# A nanobody on an Ig-like domain of rat MDGA2

The starting design is a 124-residue nanobody (VHH) lying along the strands of an Ig-like domain from rat MAM domain-containing glycosylphosphatidylinositol anchor protein 2 (MDGA2).

Target: PSIKLLVDDPIVVNPGEAITLVCVTTGGEPMPSLTWVRSFGTLPEKIVLNGGTLTIPAITSDDAGTYSCIANNNVGNPAKKSTNIIV

Starting nanobody: QVKLEESGGGLVQAGGSLRLSCAASERIYDRSYVAWFRQAPGAEREFVAVIRWNTGSTYYADSVKGRFTISRDNAKVTVYLQMNNLKREDTAVYFCAVIRITVRQGPGEGLTYWGQGTQVTVSS

Folding the sequences together gives this model.
């Protein structure tokens, strides 16, 4: 499958702002499932996930780091795209 | 706070063209994407095209690349989707969305806004 992140890289934000990471499928059959992971650590408990969209309300410096969207439709290799959040 | 109104859908013959519009009720922030998605009956909503509001940079789904063009008019706060060489598989409800990358805290502030959709039907 193929994906696109609708974000900047890096994403520079101020503490207390909300941030949205949007991952969309641009190709691949069947339609892949989309998941978000964090390179170092786990996703913050406060996040809201909706399909390919990850929202972090009230961001803090602890939320900084690399976040990756992974698309998998069990055909070939999964697709992965990453972005960095700087607080 | 942002309201989105899609228009321009309708019935069109295969090979034909339509232009969709998505008008926003207020200014779109520079750090936003405006995207078109579509959903056919019984299918999941799928990405079609996106434009970065401040730069005008565009991306397209593979299935529409070369046939569809997304554009914007800053003064009218409107995004367009020009659809050429339409195929029966393009039949769907088309939705526009404004996706704010970040938002300052405030009452009624949201990150993502969706329109109600406009139907596009392509006949043979």
């Amino acid at each position: 499958p193929s994906i696109k992140l609708l974000v900047d890289d890096p994403i520079v934000v101020n503490p207390g702002e909300a941030i949205t990471l949007v991952c969309v499928t641009t190709g691949g059959e069947p339609m892949p499932s989309l998941t978000w992971v964090r390179s170092f650590g786990t996703l913050p408990e406060k996040i809201v996930l909706n399909g390919g969209t990850l929202t972090i309300p009230a961001i803090t410096s602890d939320d900084a780091g690399t976040y990756s969207c992974i698309a998998n439709n069990n055909v070939g290799n999964p697709a992965k795209k990453s972005t960095n959040i700087i607080v | 706070q942002v309201k989105l109104e899609e228009s321009g859908g309708g019935l069109v013959q295969a090979g034909g063209s339509l232009r969709l519009s998505c008008a926003a009720s207020e200014r779109i922030y520079d750090r936003s994407y405006v995207a078109w998605f579509r959903q056919a009956p019984g299918a999941e909503r799928e990405f079609v095209a996106v434009i970065r509001w401040n730069t005008g940079s565009t991306y397209y789904a593979d299935s529409v690349k070369g046939r569809f063009t997304i554009s914007r008019d800053n003064a009218k706060v409107t995004v367009y989707l020009q659809m050429n060489n339409l195929k029966r598989e393009d039949t769907a409800v088309y939705f526009c969305a404004v996706i704010r990358i970040t938002v300052r805290q405030g009452p009624g502030e949201g990150l993502t806004y969706w329109g109600q959709g406009t139907q596009v039907t392509v006949s043979s």

Numbering is sequential along each chain, with no antibody scheme applied. All structures and all judgments of binding here are computed, not measured.

The nanobody's CDR3 hydrogen-bonds, backbone to backbone, with target A18 and T20, while its I99, I101, T102 and L111 pack against neighboring side chains. Binder Y33 and V50 cover target L6, and binder R31 and R52 form salt bridges with target D8. Farther along, framework F37 and F47 rest on target V24, and CDR2's Y59 meets target K4.

## The flanks and the patch around target L6

For Y59L with L111I, the predicted binding verdict is unfavorable. L59 keeps target K4 and adds T26, and I111 still packs on target A18 and T20. Binder Y33 slips off target V7, but contacts are gained elsewhere, so they offer no clear explanation.

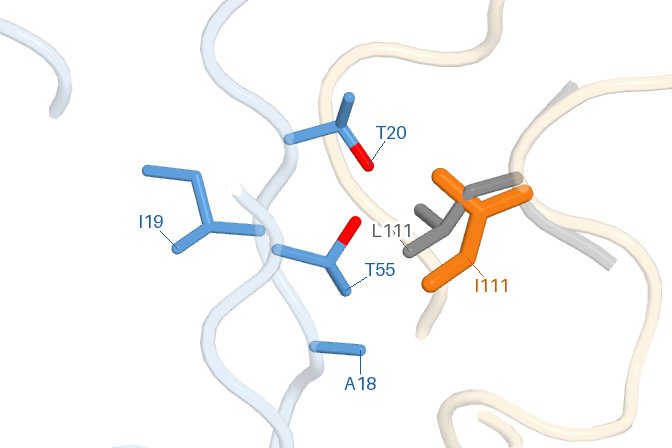
L111I beside target A18, I19, T20 and T55, with the old side chain gray, the new one orange and target residues blue. Each close-up shows one of several predicted models, with close polar atoms joined by dashes; the description keeps to bonds found in a majority of the models.

The variant with Y33L and V50K is predicted to be a far weaker binder than the working design, still the starting sequence. It has no reliable modelled pose. Both original residues cover target L6, so shrinking one and charging the other plausibly spoils a hydrophobic patch.

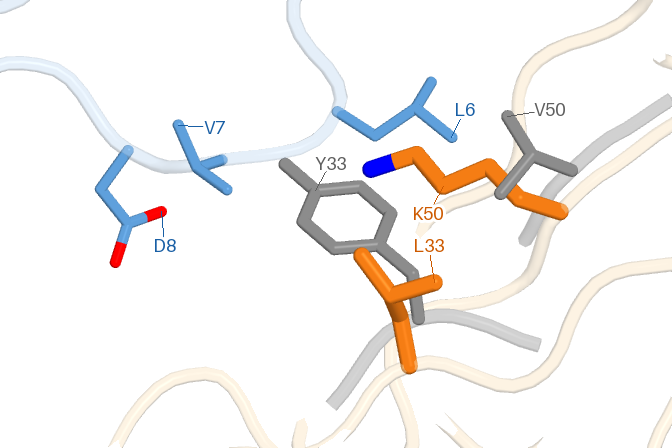
Y33L and V50K near target L6, V7 and D8.

Y33K alone likely makes a poorer binder. The lysine still packs on target L6, but loses the tyrosine's packing on target V7 and its hydrogen bond to that backbone. A flexible, charged chain seems a poor substitute for the ring.

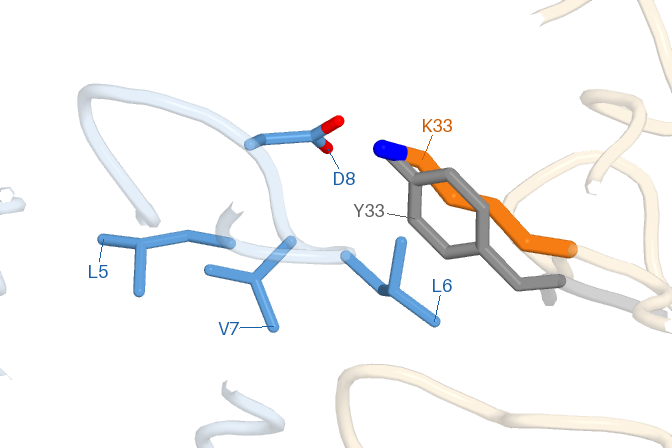
Y33K beside target L5, L6, V7 and D8.

For R52N with T102Y, we'd expect binding to be weaker than the working design's. The short, neutral asparagine gives up the salt bridge to target D8 and finds no lasting partner. Y102 extends from target V13 to E17 and I19, so the lost charge pair is the more obvious suspect.

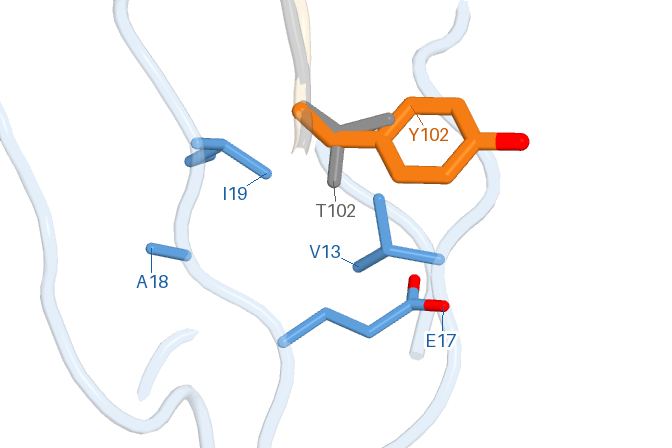
T102Y among target V13, E17, A18 and I19.

## CDR3 and the CDR2 contacts

With I101Q and V103G, predicted affinity rises. Q101 keeps the packing on target V7 and the backbone bond to T20, adds I11, and hydrogen-bonds to the backbone of D8, which isoleucine's side chain cannot do. G103 retains the backbone bond to target A18. Binder T102 and L111 gain contact with target I19, and T102 also with I11, although binder R31 loses its salt bridge in this model. Either the new amide or glycine's flexibility could help seat the loop. Both mutations enter the working design.

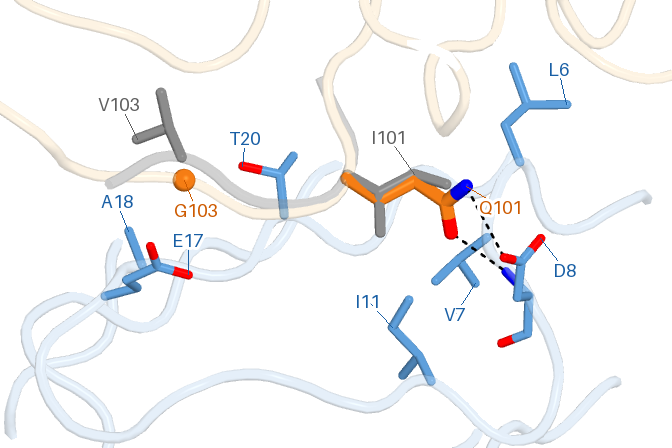
I101Q and V103G with target L6, V7, D8, I11, E17, A18 and T20.

Looking at Y59R with I99A, the computed verdict is strongly unfavorable. The complex no longer settles into a trustworthy pose. Arginine would put positive charge beside target K4, and alanine would remove most of the side chain covering target V22; either could be responsible.

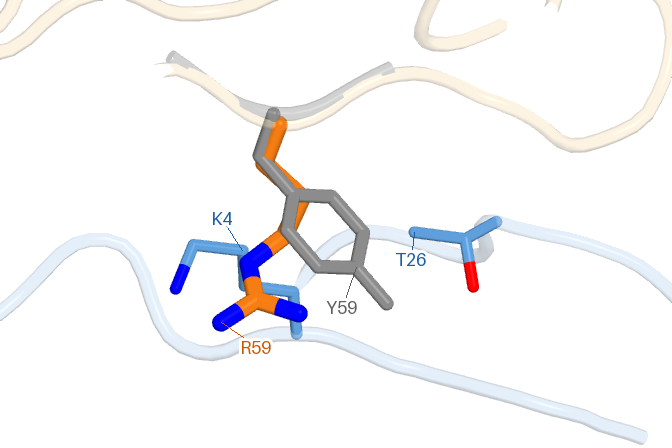
Y59R near target K4 and T26, with the variant laid onto the earlier design's pose.

The variant combining Y33L and R52E is a much weaker binder in the prediction. L33 still packs on target L6, but E52 loses the salt bridge and would bring a like charge toward target D8. Binder Q101 also comes away from target V7 and I11, suggesting that the disturbance reaches CDR3.

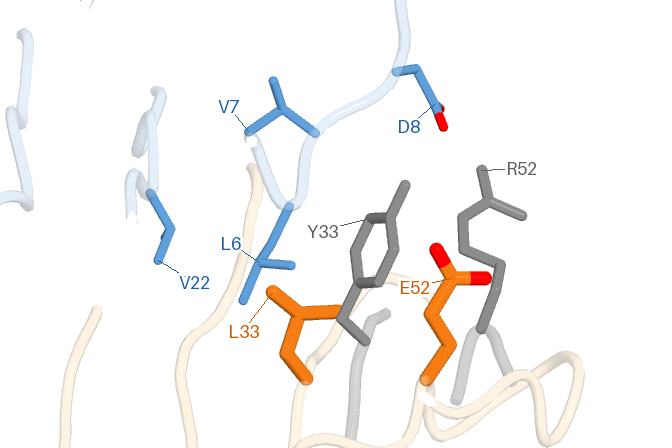
Y33L and R52E with target L6, V7, D8 and V22.

Y59L by itself is likely on par with the working design, which keeps its tyrosine. Leucine holds target K4 and lets go of T26, so the ring appears dispensable. This casts suspicion on L111I in the earlier pair, though the background has since changed.

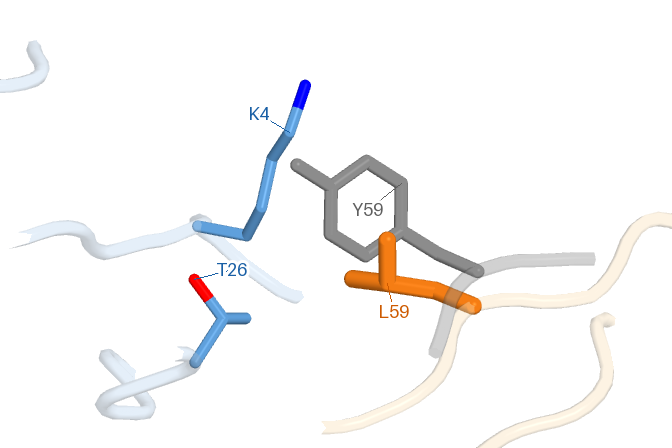
Y59L beside target K4 and T26.

## Around target L6, V7 and D8

For Y33S, we'd expect weaker binding. Serine only grazes target L6, where the tyrosine packs against it, and binder T102 loses target I11. The small side chain probably leaves the leucine poorly covered.

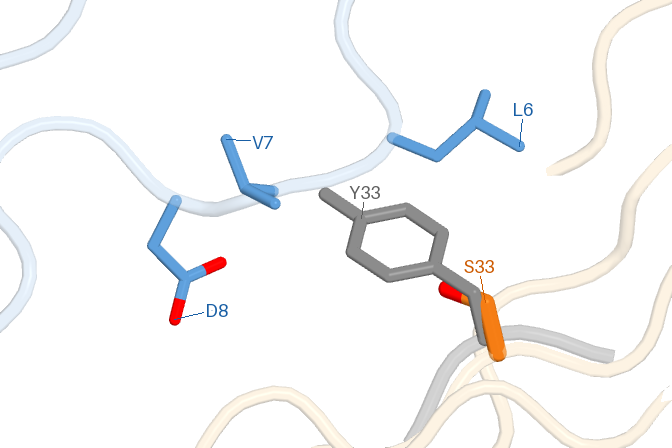
Y33S near target L6, V7 and D8.

With R31M and Q101L, modelled affinity falls. Methionine loses the arginine's hydrogen bond to the backbone of target V12 and merely brushes D8. L101 keeps target V7 and the T20 backbone bond, but loses I11 and the bond to D8's backbone. Both mutations remove hydrogen-bonding groups, and their costs cannot be separated.

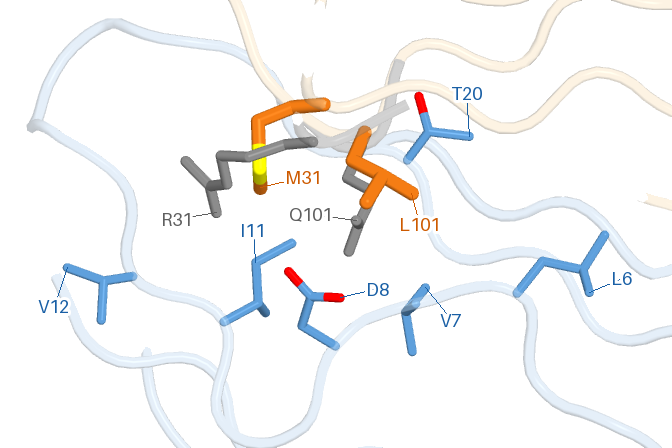
Q101L and R31M with target L6, V7, D8, I11, V12 and T20.

For Y33M with L111V, the predicted verdict is unfavorable. M33 packs on target V7 as well as L6, while the shorter V111 keeps target A18 and T20 but loses I19. The cost may lie in that shortened reach, the missing ring at binder position 33, or both.

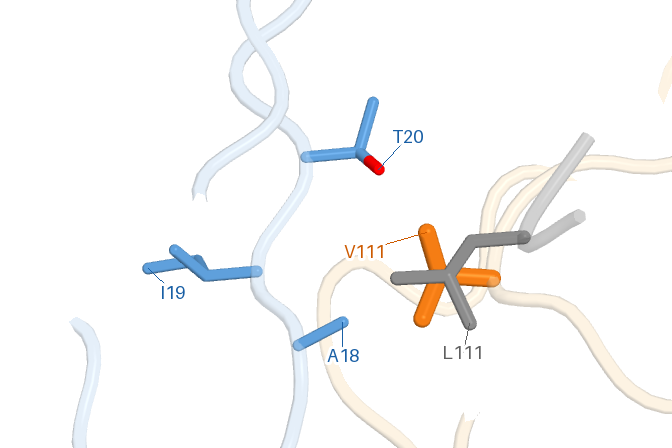
L111V beside target A18, I19 and T20.

The variant carrying Y33S and Q101F is computed to bind more weakly than the working design. Serine again hardly reaches target L6. F101 spreads over target L6, V7 and D8, but gives up I11 and the hydrogen bond to D8's backbone. A ring supplied from CDR3 apparently does not make up for what the pair removes.

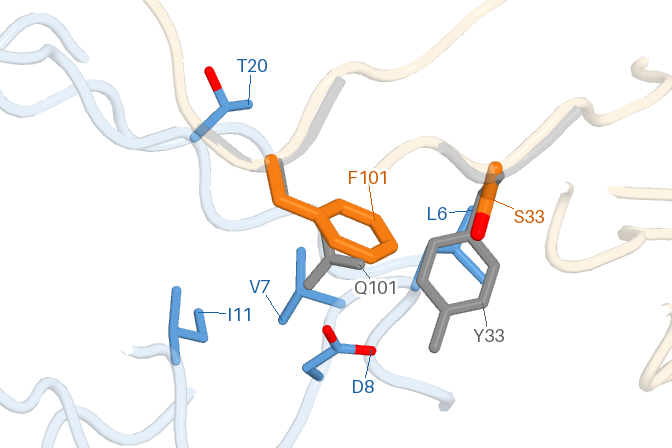
Q101F and Y33S with target L6, V7, D8, I11 and T20.

## From target V22 to the strand edge

I99F likely makes a better binder. Isoleucine packs on target V22 alone, whereas phenylalanine spans V22 and L6, presumably burying more hydrophobic surface. As the only mutation, it can take the credit, and it joins Q101 and G103 in the working design.

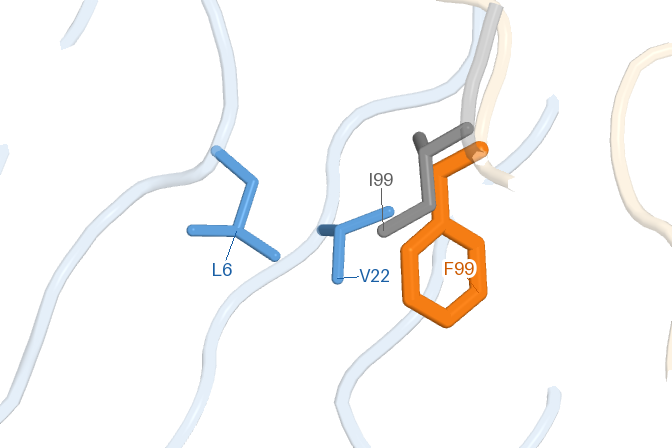
I99F beside target L6 and V22.

For Y59W with Q101H, we'd expect far weaker binding. W59 still packs on target K4. H101 keeps target V7, I11 and the T20 backbone bond, and hydrogen-bonds to D8 in place of glutamine's bond to that residue's backbone. Binder T102 loses target I11, and binder R104 loses its packing on target E17, but these modest shifts do not explain so large a drop.

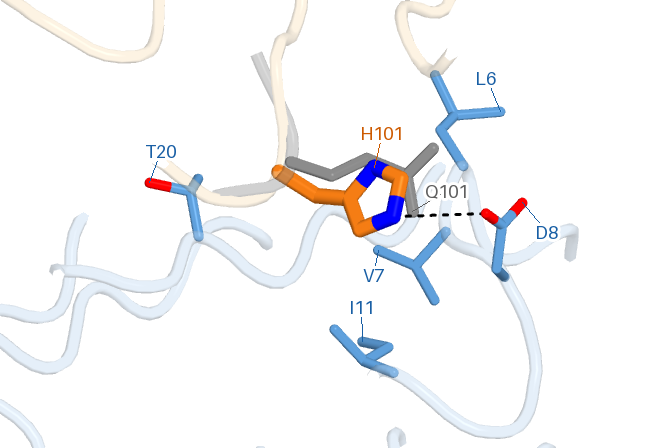
Q101H with target L6, V7, D8, I11 and T20.

With Q101P and T102I, predicted affinity falls. Proline retains a backbone bond to target T20 but none of glutamine's side-chain contacts. I102 keeps target I11 and trades V13 and I19 for E17, which binder R104 leaves. The backbone pairing alone seems insufficient to hold the loop as well.

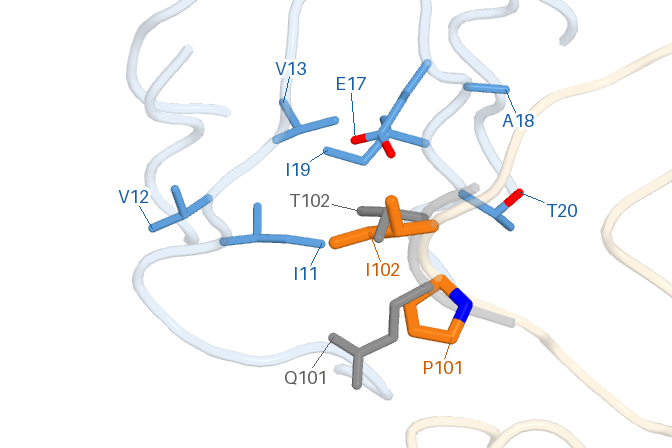
Q101P and T102I with target I11, V12, V13, E17, A18, I19 and T20.

## The aromatic and outer contacts

Looking at Y33W with R52K, the computed verdict is neutral, and the working design stands. Tryptophan packs on target K4 and L6 and hydrogen-bonds to L6's backbone, while lysine preserves the salt bridge to target D8. The pair keeps a large ring and a positive charge, which may be what these sites require.

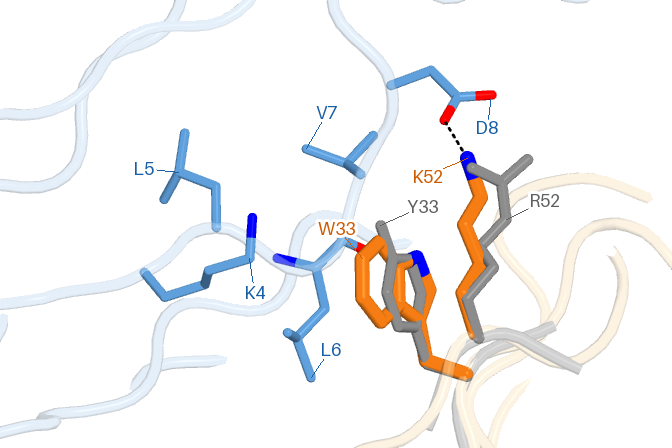
Y33W and R52K with target K4, L5, L6, V7 and D8.

The L111W variant is predicted to be a far weaker binder. Leucine lies across target A18, I19 and T20, but tryptophan packs only on A18, and binder R104 again loses its packing on target E17. The indole is probably too bulky to lie as leucine does.

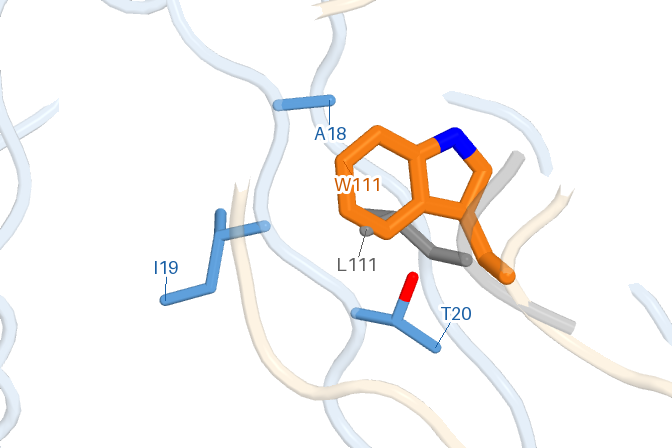
L111W beside target A18, I19 and T20.

Y59F is likely on par with the working design and is not retained. Phenylalanine keeps target K4 and also packs on T26, so the tyrosine hydroxyl seems to contribute little.

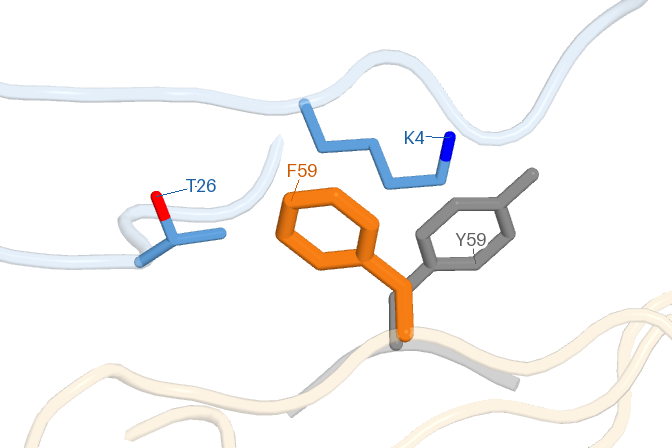
Y59F beside target K4 and T26.

## What this target wants

The best design overall carries I99F, I101Q and V103G. It is predicted to bind far better than the start, with a confidently modelled interface.

Final nanobody: QVKLEESGGGLVQAGGSLRLSCAASERIYDRSYVAWFRQAPGAEREFVAVIRWNTGSTYYADSVKGRFTISRDNAKVTVYLQMNNLKREDTAVYFCAVFRQTGRQGPGEGLTYWGQGTQVTVSS

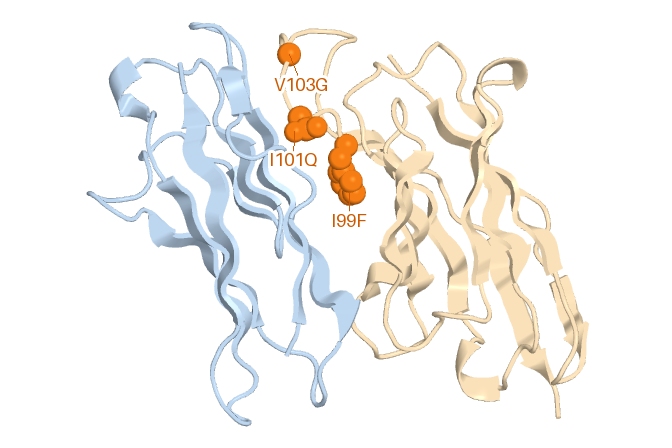
The final complex, with the target pale blue, the binder pale orange and the side chains that differ from the start as orange spheres.

The predictions favor a well-covered hydrophobic center. Binder F99 bridges target L6 and V22, V50 adds to the cover of L6, and F37 and F47 sit on V24. Binder position 33 does best with a large aromatic: tyrosine, or tryptophan as tried alongside K52. Lysine and serine there each weaken predicted binding.

Around target D8, the predictions favor positive charge, at binder position 52 and perhaps 31; both arginines form salt bridges with it in the final model. Binder position 101 does best as glutamine, whose amide reaches D8's backbone, although it was only tried together with G103 and every replacement came with a second mutation.

CDR3 is best left paired with the backbone of target A18 and T20, with binder T102 on target I11, V13 and I19, and binder R104 in a salt bridge with target E17. Leucine is favored at binder position 111, where tryptophan is especially costly. Binder position 59 accepts tyrosine, phenylalanine or leucine.

The models argue against excess bulk at position 111 and, less certainly because the mutations were paired, against a neutral or acidic residue at 52, lysine at 50, alanine at 99, and arginine or tryptophan at 59.